# A minibinder for anaphase-promoting complex subunit 2

Our target is anaphase-promoting complex subunit 2 from flowering plants, possibly just one domain of it: MIDSSKTSVYGGSCEELLVGDEEGERCVASIEDQIRIEMTIYEKFIMGMLTNFGSMALDRIHNTLKMFCVADPTYDKSLQQLQSFLSGLVSEEKLELRDGMYFLKK

We start from this 93-residue minibinder: QLYKVENSGYKVKVHSIIKLDDDLIEIRMSVIDEDGYTIEVVTKFMRDKQNDAWLGASKVVDKNGIPYFLFIKIEGLDSDEPIFRLEFDDINN

The site is mostly helical. Target Phe45, Phe53 and Phe68 form an aromatic patch, with Met67, Asn52, Lys44 and Arg60 around it. The binder approaches with its strands, placing Leu55, Ala57, Phe69 and Phe71 on the patch and Met46 on target Thr64 and Met67. Binder Asp89 forms a salt bridge with target Lys44.

The structures and binding effects we discuss are model predictions, and experiments might disagree. We compare each mutant with the reference, the best design so far.

## The rim at target Lys44 and Asn52

The p.Val41Ala + p.Ile91Tyr + p.Asn92Met mutant is predicted to lose affinity. Binder position 41 makes no steady contact either way. In the loop, Ile91 only grazes target Lys44, whereas Tyr91 rests on target Ile41 and Lys44, and Met92 newly brushes that isoleucine. But binder Asp89 stops packing against the lysine, so the added contact may come at a neighbor's expense.

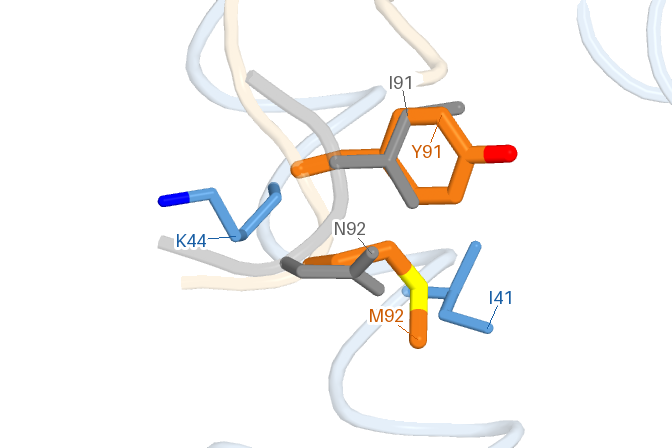
Here are p.Ile91Tyr + p.Asn92Met by target Ile41 and Lys44, the old binder laid onto the new pose, with old side chains gray, new ones orange and target residues blue. Throughout, dashed lines are the polar contacts of just the one model drawn; some don't hold up in repeat predictions, and the text doesn't count them.

For p.Val41Ile + p.Ser58Thr + p.Glu87Arg, the computed effect is unfavorable. Only the last position touches the target: Glu87, on strand 7, packs against target Asn52, while arginine just skims Thr51 and Asn52. Binder Asp89 also loses its packing and salt bridge with target Lys44. A long, positive side chain may suit this rim poorly, though three things change at once.

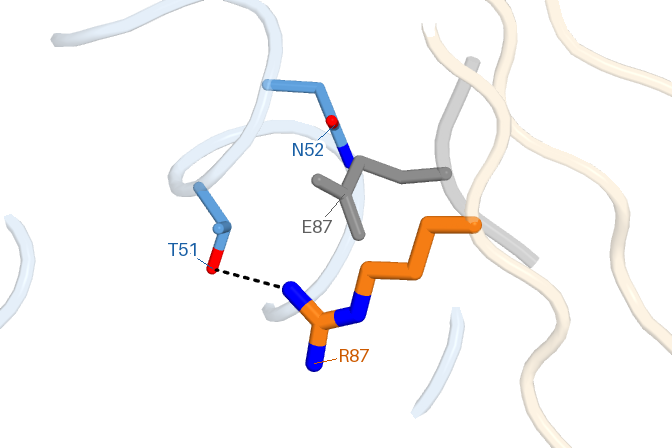
We see p.Glu87Arg beside target Thr51 and Asn52.

## Around the aromatic patch

Mutant p.Ala57Tyr brings a large predicted loss of affinity. Binder Ala57, on strand 5, tucks its methyl group against target Phe45 and Phe68. With tyrosine, the model cannot place the binder reliably, which suggests there is no room for a ring.

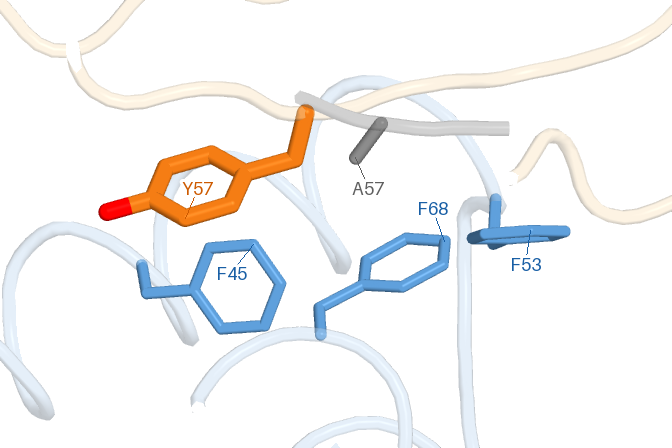
This is p.Ala57Tyr with target Phe45, Phe53 and Phe68.

Under p.Leu55Phe, the interface is expected to become much weaker. Binder Leu55, on the same strand, lies against target Phe53. Pairing two aromatic rings sounds attractive, but no dependable pose emerges. The broad, rigid ring may simply fit badly.

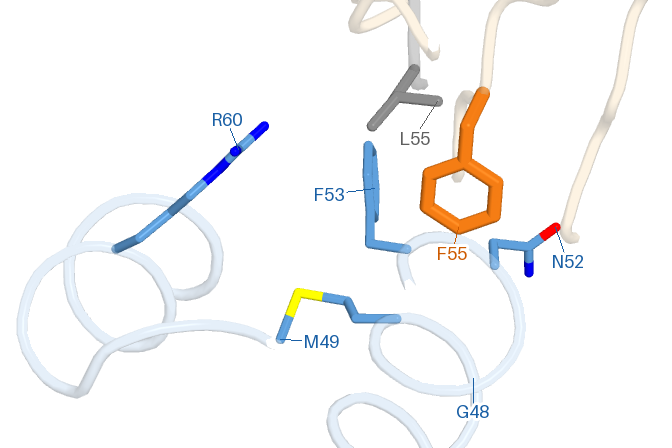
Target Gly48, Met49, Asn52, Phe53 and Arg60 accompany p.Leu55Phe.

Where p.Phe69Tyr is made, modelled affinity drops steeply. Binder Phe69, on strand 6, contacts target Ile41, Lys44 and Phe45. One added hydroxyl leaves the pose uncertain, perhaps because it is buried without a hydrogen-bond partner.

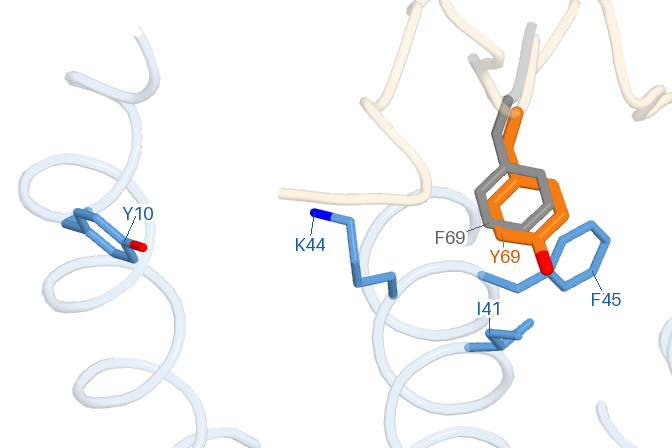
We see p.Phe69Tyr among target Tyr10, Ile41, Lys44 and Phe45.

The p.Val42Trp + p.Pro67Val + p.Ile91Asp mutant loses much of its predicted affinity. In the reference, binder Val42 and Pro67 have no steady target contact, and Ile91 only brushes target Lys44. The mutant has no trustworthy pose, and those sparse contacts do not tell us why.

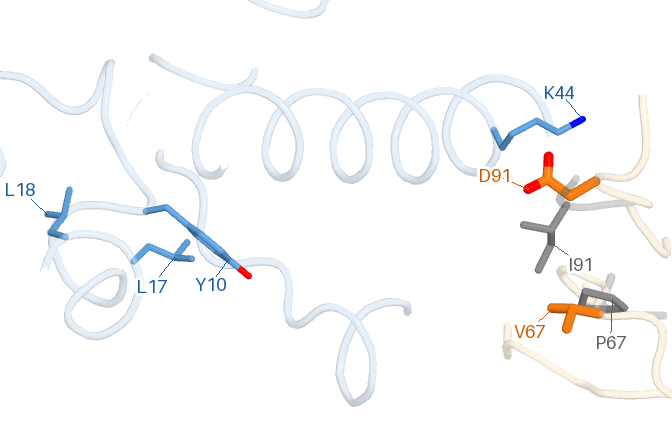
Here are p.Pro67Val + p.Ile91Asp with target Tyr10, Leu17, Leu18 and Lys44.

The computed effect of p.Ala57Val is strongly unfavorable. Valine adds just two methyl groups where the binder meets target Phe45 and Phe68, yet the binder can no longer be placed with confidence. Taken with tyrosine, this suggests a very tight space.

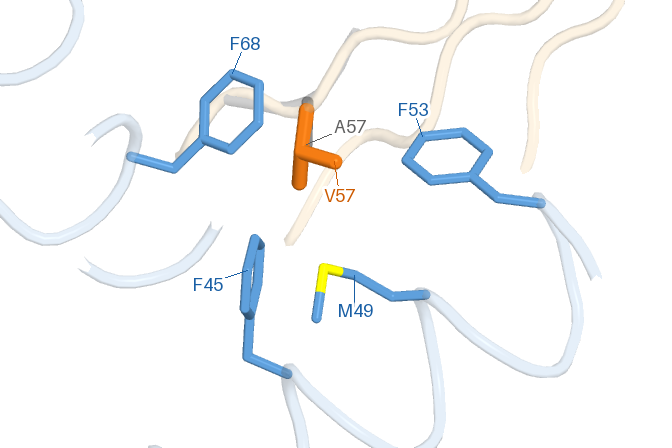
The p.Ala57Val mutant is laid onto the earlier pose, by target Phe45, Met49, Phe53 and Phe68.

Mutant p.Leu55Ile + p.Ala57Glu + p.Val60Ile gives a large predicted loss, with no reliable pose. Binder Val60 has no steady target contact, but the other substitutions alter the residues facing target Phe53, Phe45 and Phe68. Glutamate brings bulk and charge to alanine's nonpolar niche, making it a suspect we cannot isolate here.

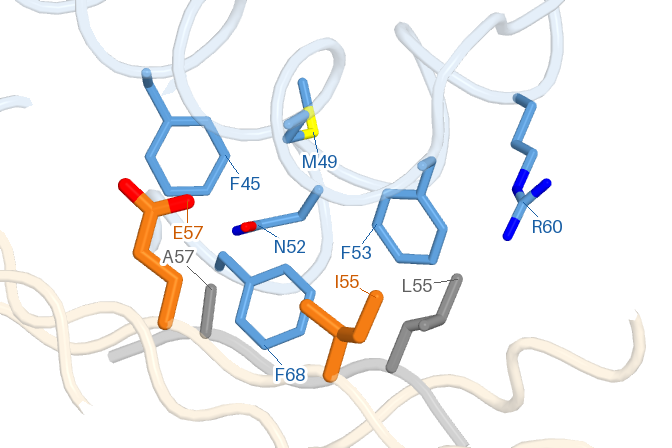
We see p.Leu55Ile + p.Ala57Glu with target Phe45, Met49, Asn52, Phe53, Arg60 and Phe68.

## Binder strands 3 and 4

Under p.Glu40Lys, the modelled interface becomes far weaker. Binder Glu40, on strand 4, has no steady target contact, yet reversing its charge leaves the pose unresolved. The contacts offer no explanation.

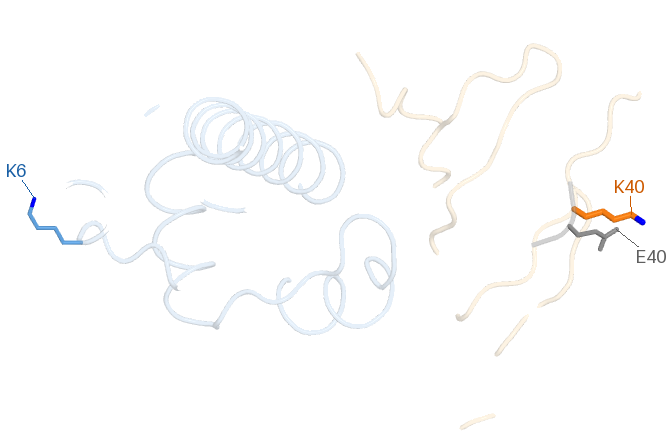
This is p.Glu40Lys with target Lys6.

Where p.Val42Asn is made, predicted affinity slips. Neither side chain touches the target steadily, but binder Asp89 stops packing on target Lys44. Asparagine favors strands less than valine does, so the effect may travel through the binder's sheet.

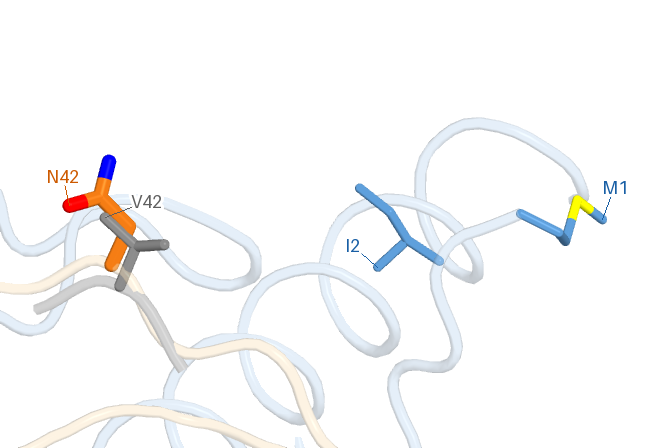
Here p.Val42Asn appears with target Met1 and Ile2.

The p.Glu26Arg + p.Thr43Trp + p.Met46Gln mutant is predicted to lose a great deal of affinity. In the reference, binder Glu26 makes no steady contact, Thr43 grazes target Phe68, and Met46 lies on target Thr64 and Met67. No convincing pose survives. Tryptophan's bulk or glutamine's polarity could each disturb this largely nonpolar packing.

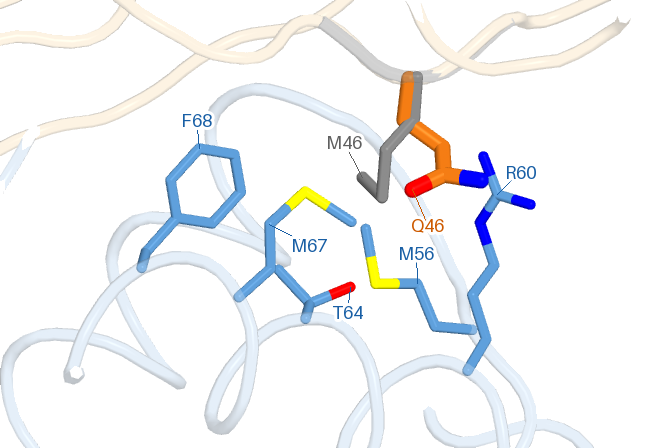
The mutant carrying p.Met46Gln is laid onto the earlier pose, by target Met56, Arg60, Thr64, Met67 and Phe68.

For p.Ile27Pro, the computed effect is unfavorable. Binder Ile27, on strand 3, makes no steady target contact, and the mutant's pose is uncertain. Proline lacks the backbone amide hydrogen that strands use for pairing, so it may disrupt the fold.

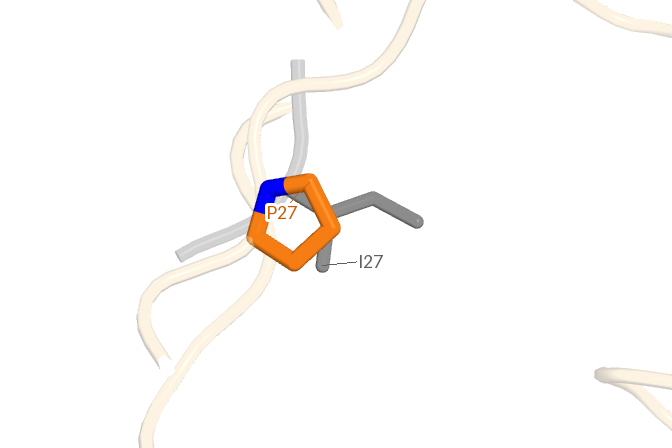
We see p.Ile27Pro, with no target residue close enough to draw.

## From target Phe45 across to Arg60

Mutant p.Phe69Trp gives a predicted affinity gain. The pose shifts: where phenylalanine meets target Ile41, Lys44 and Phe45, tryptophan meets Phe45, Phe68 and Cys69. Binder Asp89 loses its packing and salt bridge with target Lys44, but the broader ring, lying against two aromatics, plausibly compensates. So size alone is unlikely to explain the tyrosine result. This mutant becomes the reference.

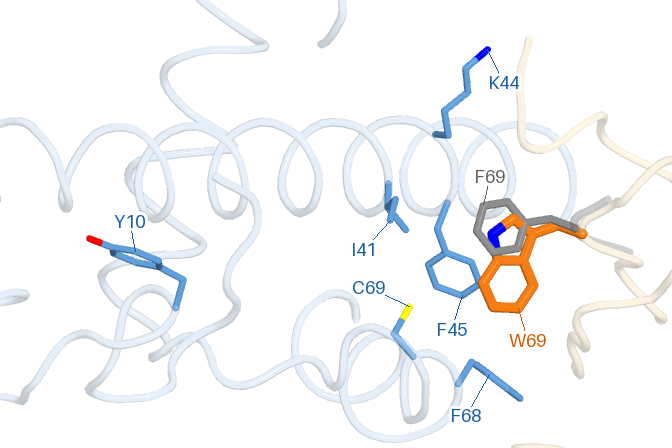
This is p.Phe69Trp among target Tyr10, Ile41, Lys44, Phe45, Phe68 and Cys69.

Under p.Asp48Trp, the interface is expected to weaken greatly. Binder Asp48, on strand 4, has no steady target contact, and tryptophan leaves no credible pose. It may crowd its neighbor Arg47, which hydrogen-bonds to target Arg60, but the contacts cannot settle that.

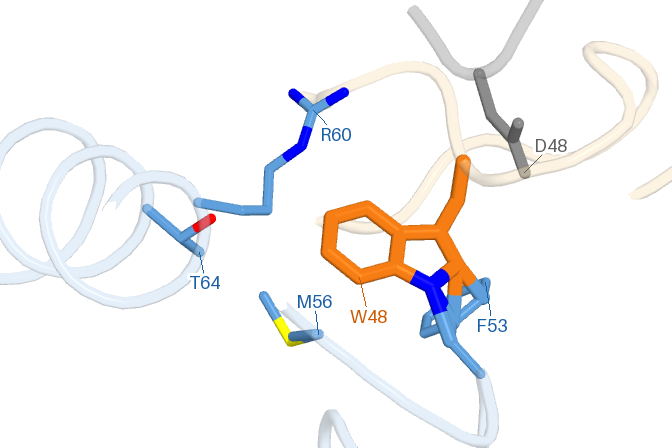
Here is p.Asp48Trp with target Phe53, Met56, Arg60 and Thr64.

Where p.Glu26Arg + p.Leu55Asp + p.Glu87Leu is made, predicted affinity climbs. Binder position 26 still makes no steady contact. Asp55 keeps leucine's packing on target Phe53 and adds a salt bridge to target Arg60. Leu87 covers target Gly48 and Thr51 as well as the Asn52 that glutamate touches.

Elsewhere, binder Met46 trades packing on target Arg60 for a backbone hydrogen bond and reaches target Asn63. Binder Phe71 gains a backbone hydrogen bond to target Asn52, while Trp69 leaves target Cys69. All three substitutions enter the reference, though this comparison cannot divide the credit.

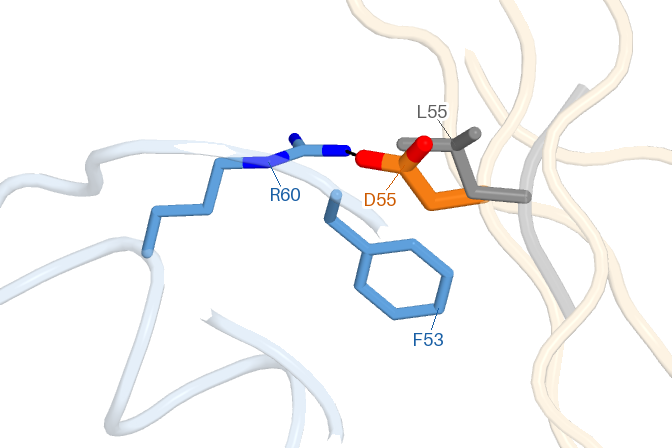
We see p.Leu55Asp beside target Phe53 and Arg60.

The p.Asp55Leu mutant suffers a large loss of predicted affinity. Leucine still packs on target Phe53, but the salt bridge to Arg60 disappears. So do binder Met46's hydrogen bond to target Arg60 and contact with Asn63, and binder Lys73's hydrogen bond to the target Phe53 backbone. A new bond from binder Lys59 to the target Asp72 backbone does not compensate. This reversal isolates Asp55, whose charge pairing probably steadies the surrounding contacts.

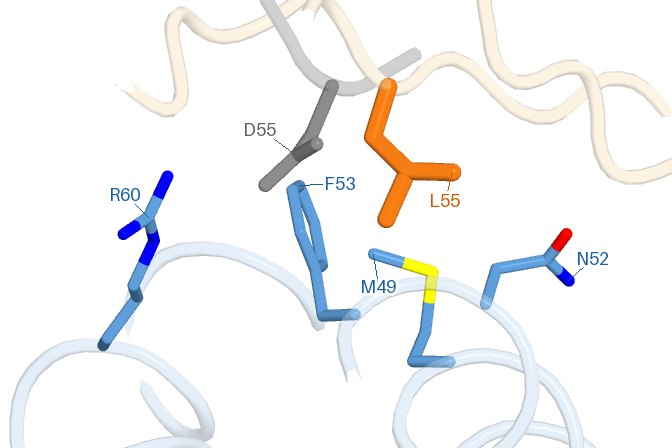
This is p.Asp55Leu with target Met49, Asn52, Phe53 and Arg60.

For p.Lys73Val, the computed effect is strongly unfavorable. Binder Lys73, on strand 6, both packs on target Phe53 and hydrogen-bonds to its backbone. Valine has neither the reach nor a side-chain donor, which may explain why the pose becomes unreliable.

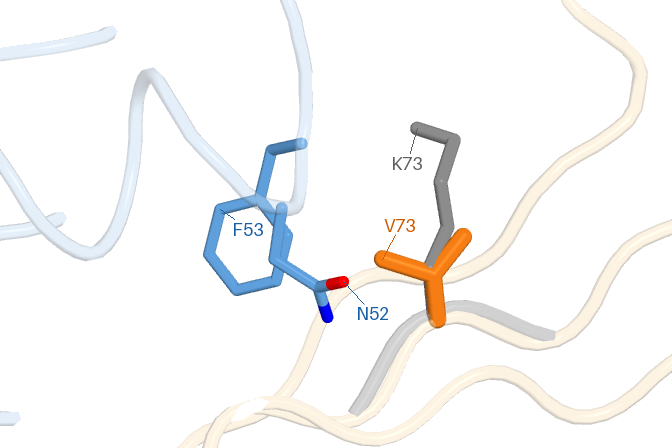
The p.Lys73Val mutant is laid onto the earlier pose, by target Asn52 and Phe53.

## The whole interface

The best design carries p.Glu26Arg + p.Leu55Asp + p.Phe69Trp + p.Glu87Leu. It has a confidently modelled interface and is predicted to bind far better than the start: QLYKVENSGYKVKVHSIIKLDDDLIRIRMSVIDEDGYTIEVVTKFMRDKQNDAWDGASKVVDKNGIPYWLFIKIEGLDSDEPIFRLLFDDINN

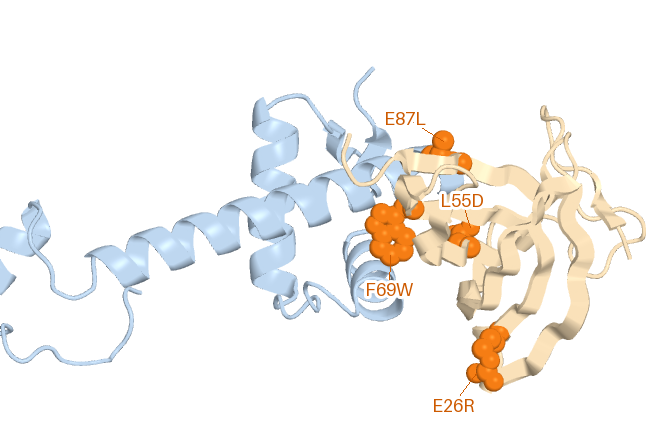
In the final complex, the target is pale blue, the binder pale orange, and side chains differing from the start are orange spheres.

So what does this target want? On the aromatic patch, the predictions favor tiny Ala57 and broad Trp69 against target Phe45 and Phe68. Binder Phe71, never varied, spans target Phe45 to Phe53, while Met46 and Leu24 cover target Met67.

Around that center, they favor a carboxylate at binder position 55 for target Arg60, and a long hydrogen-bond donor at 73 for the target Phe53 backbone. Nonpolar Leu87 fits beside target Gly48 and Asn52, though it is never tested alone, and binder Asp89 again pairs with target Lys44 in the final model.

The predictions argue against enlarging binder position 57, placing tyrosine at 69, putting leucine or phenylalanine in place of an acid at 55, or replacing Lys73 with valine. They also advise care at binder positions 27, 40, 42 and 48, where substitutions can cost predicted affinity even though the original residues make no steady target contact.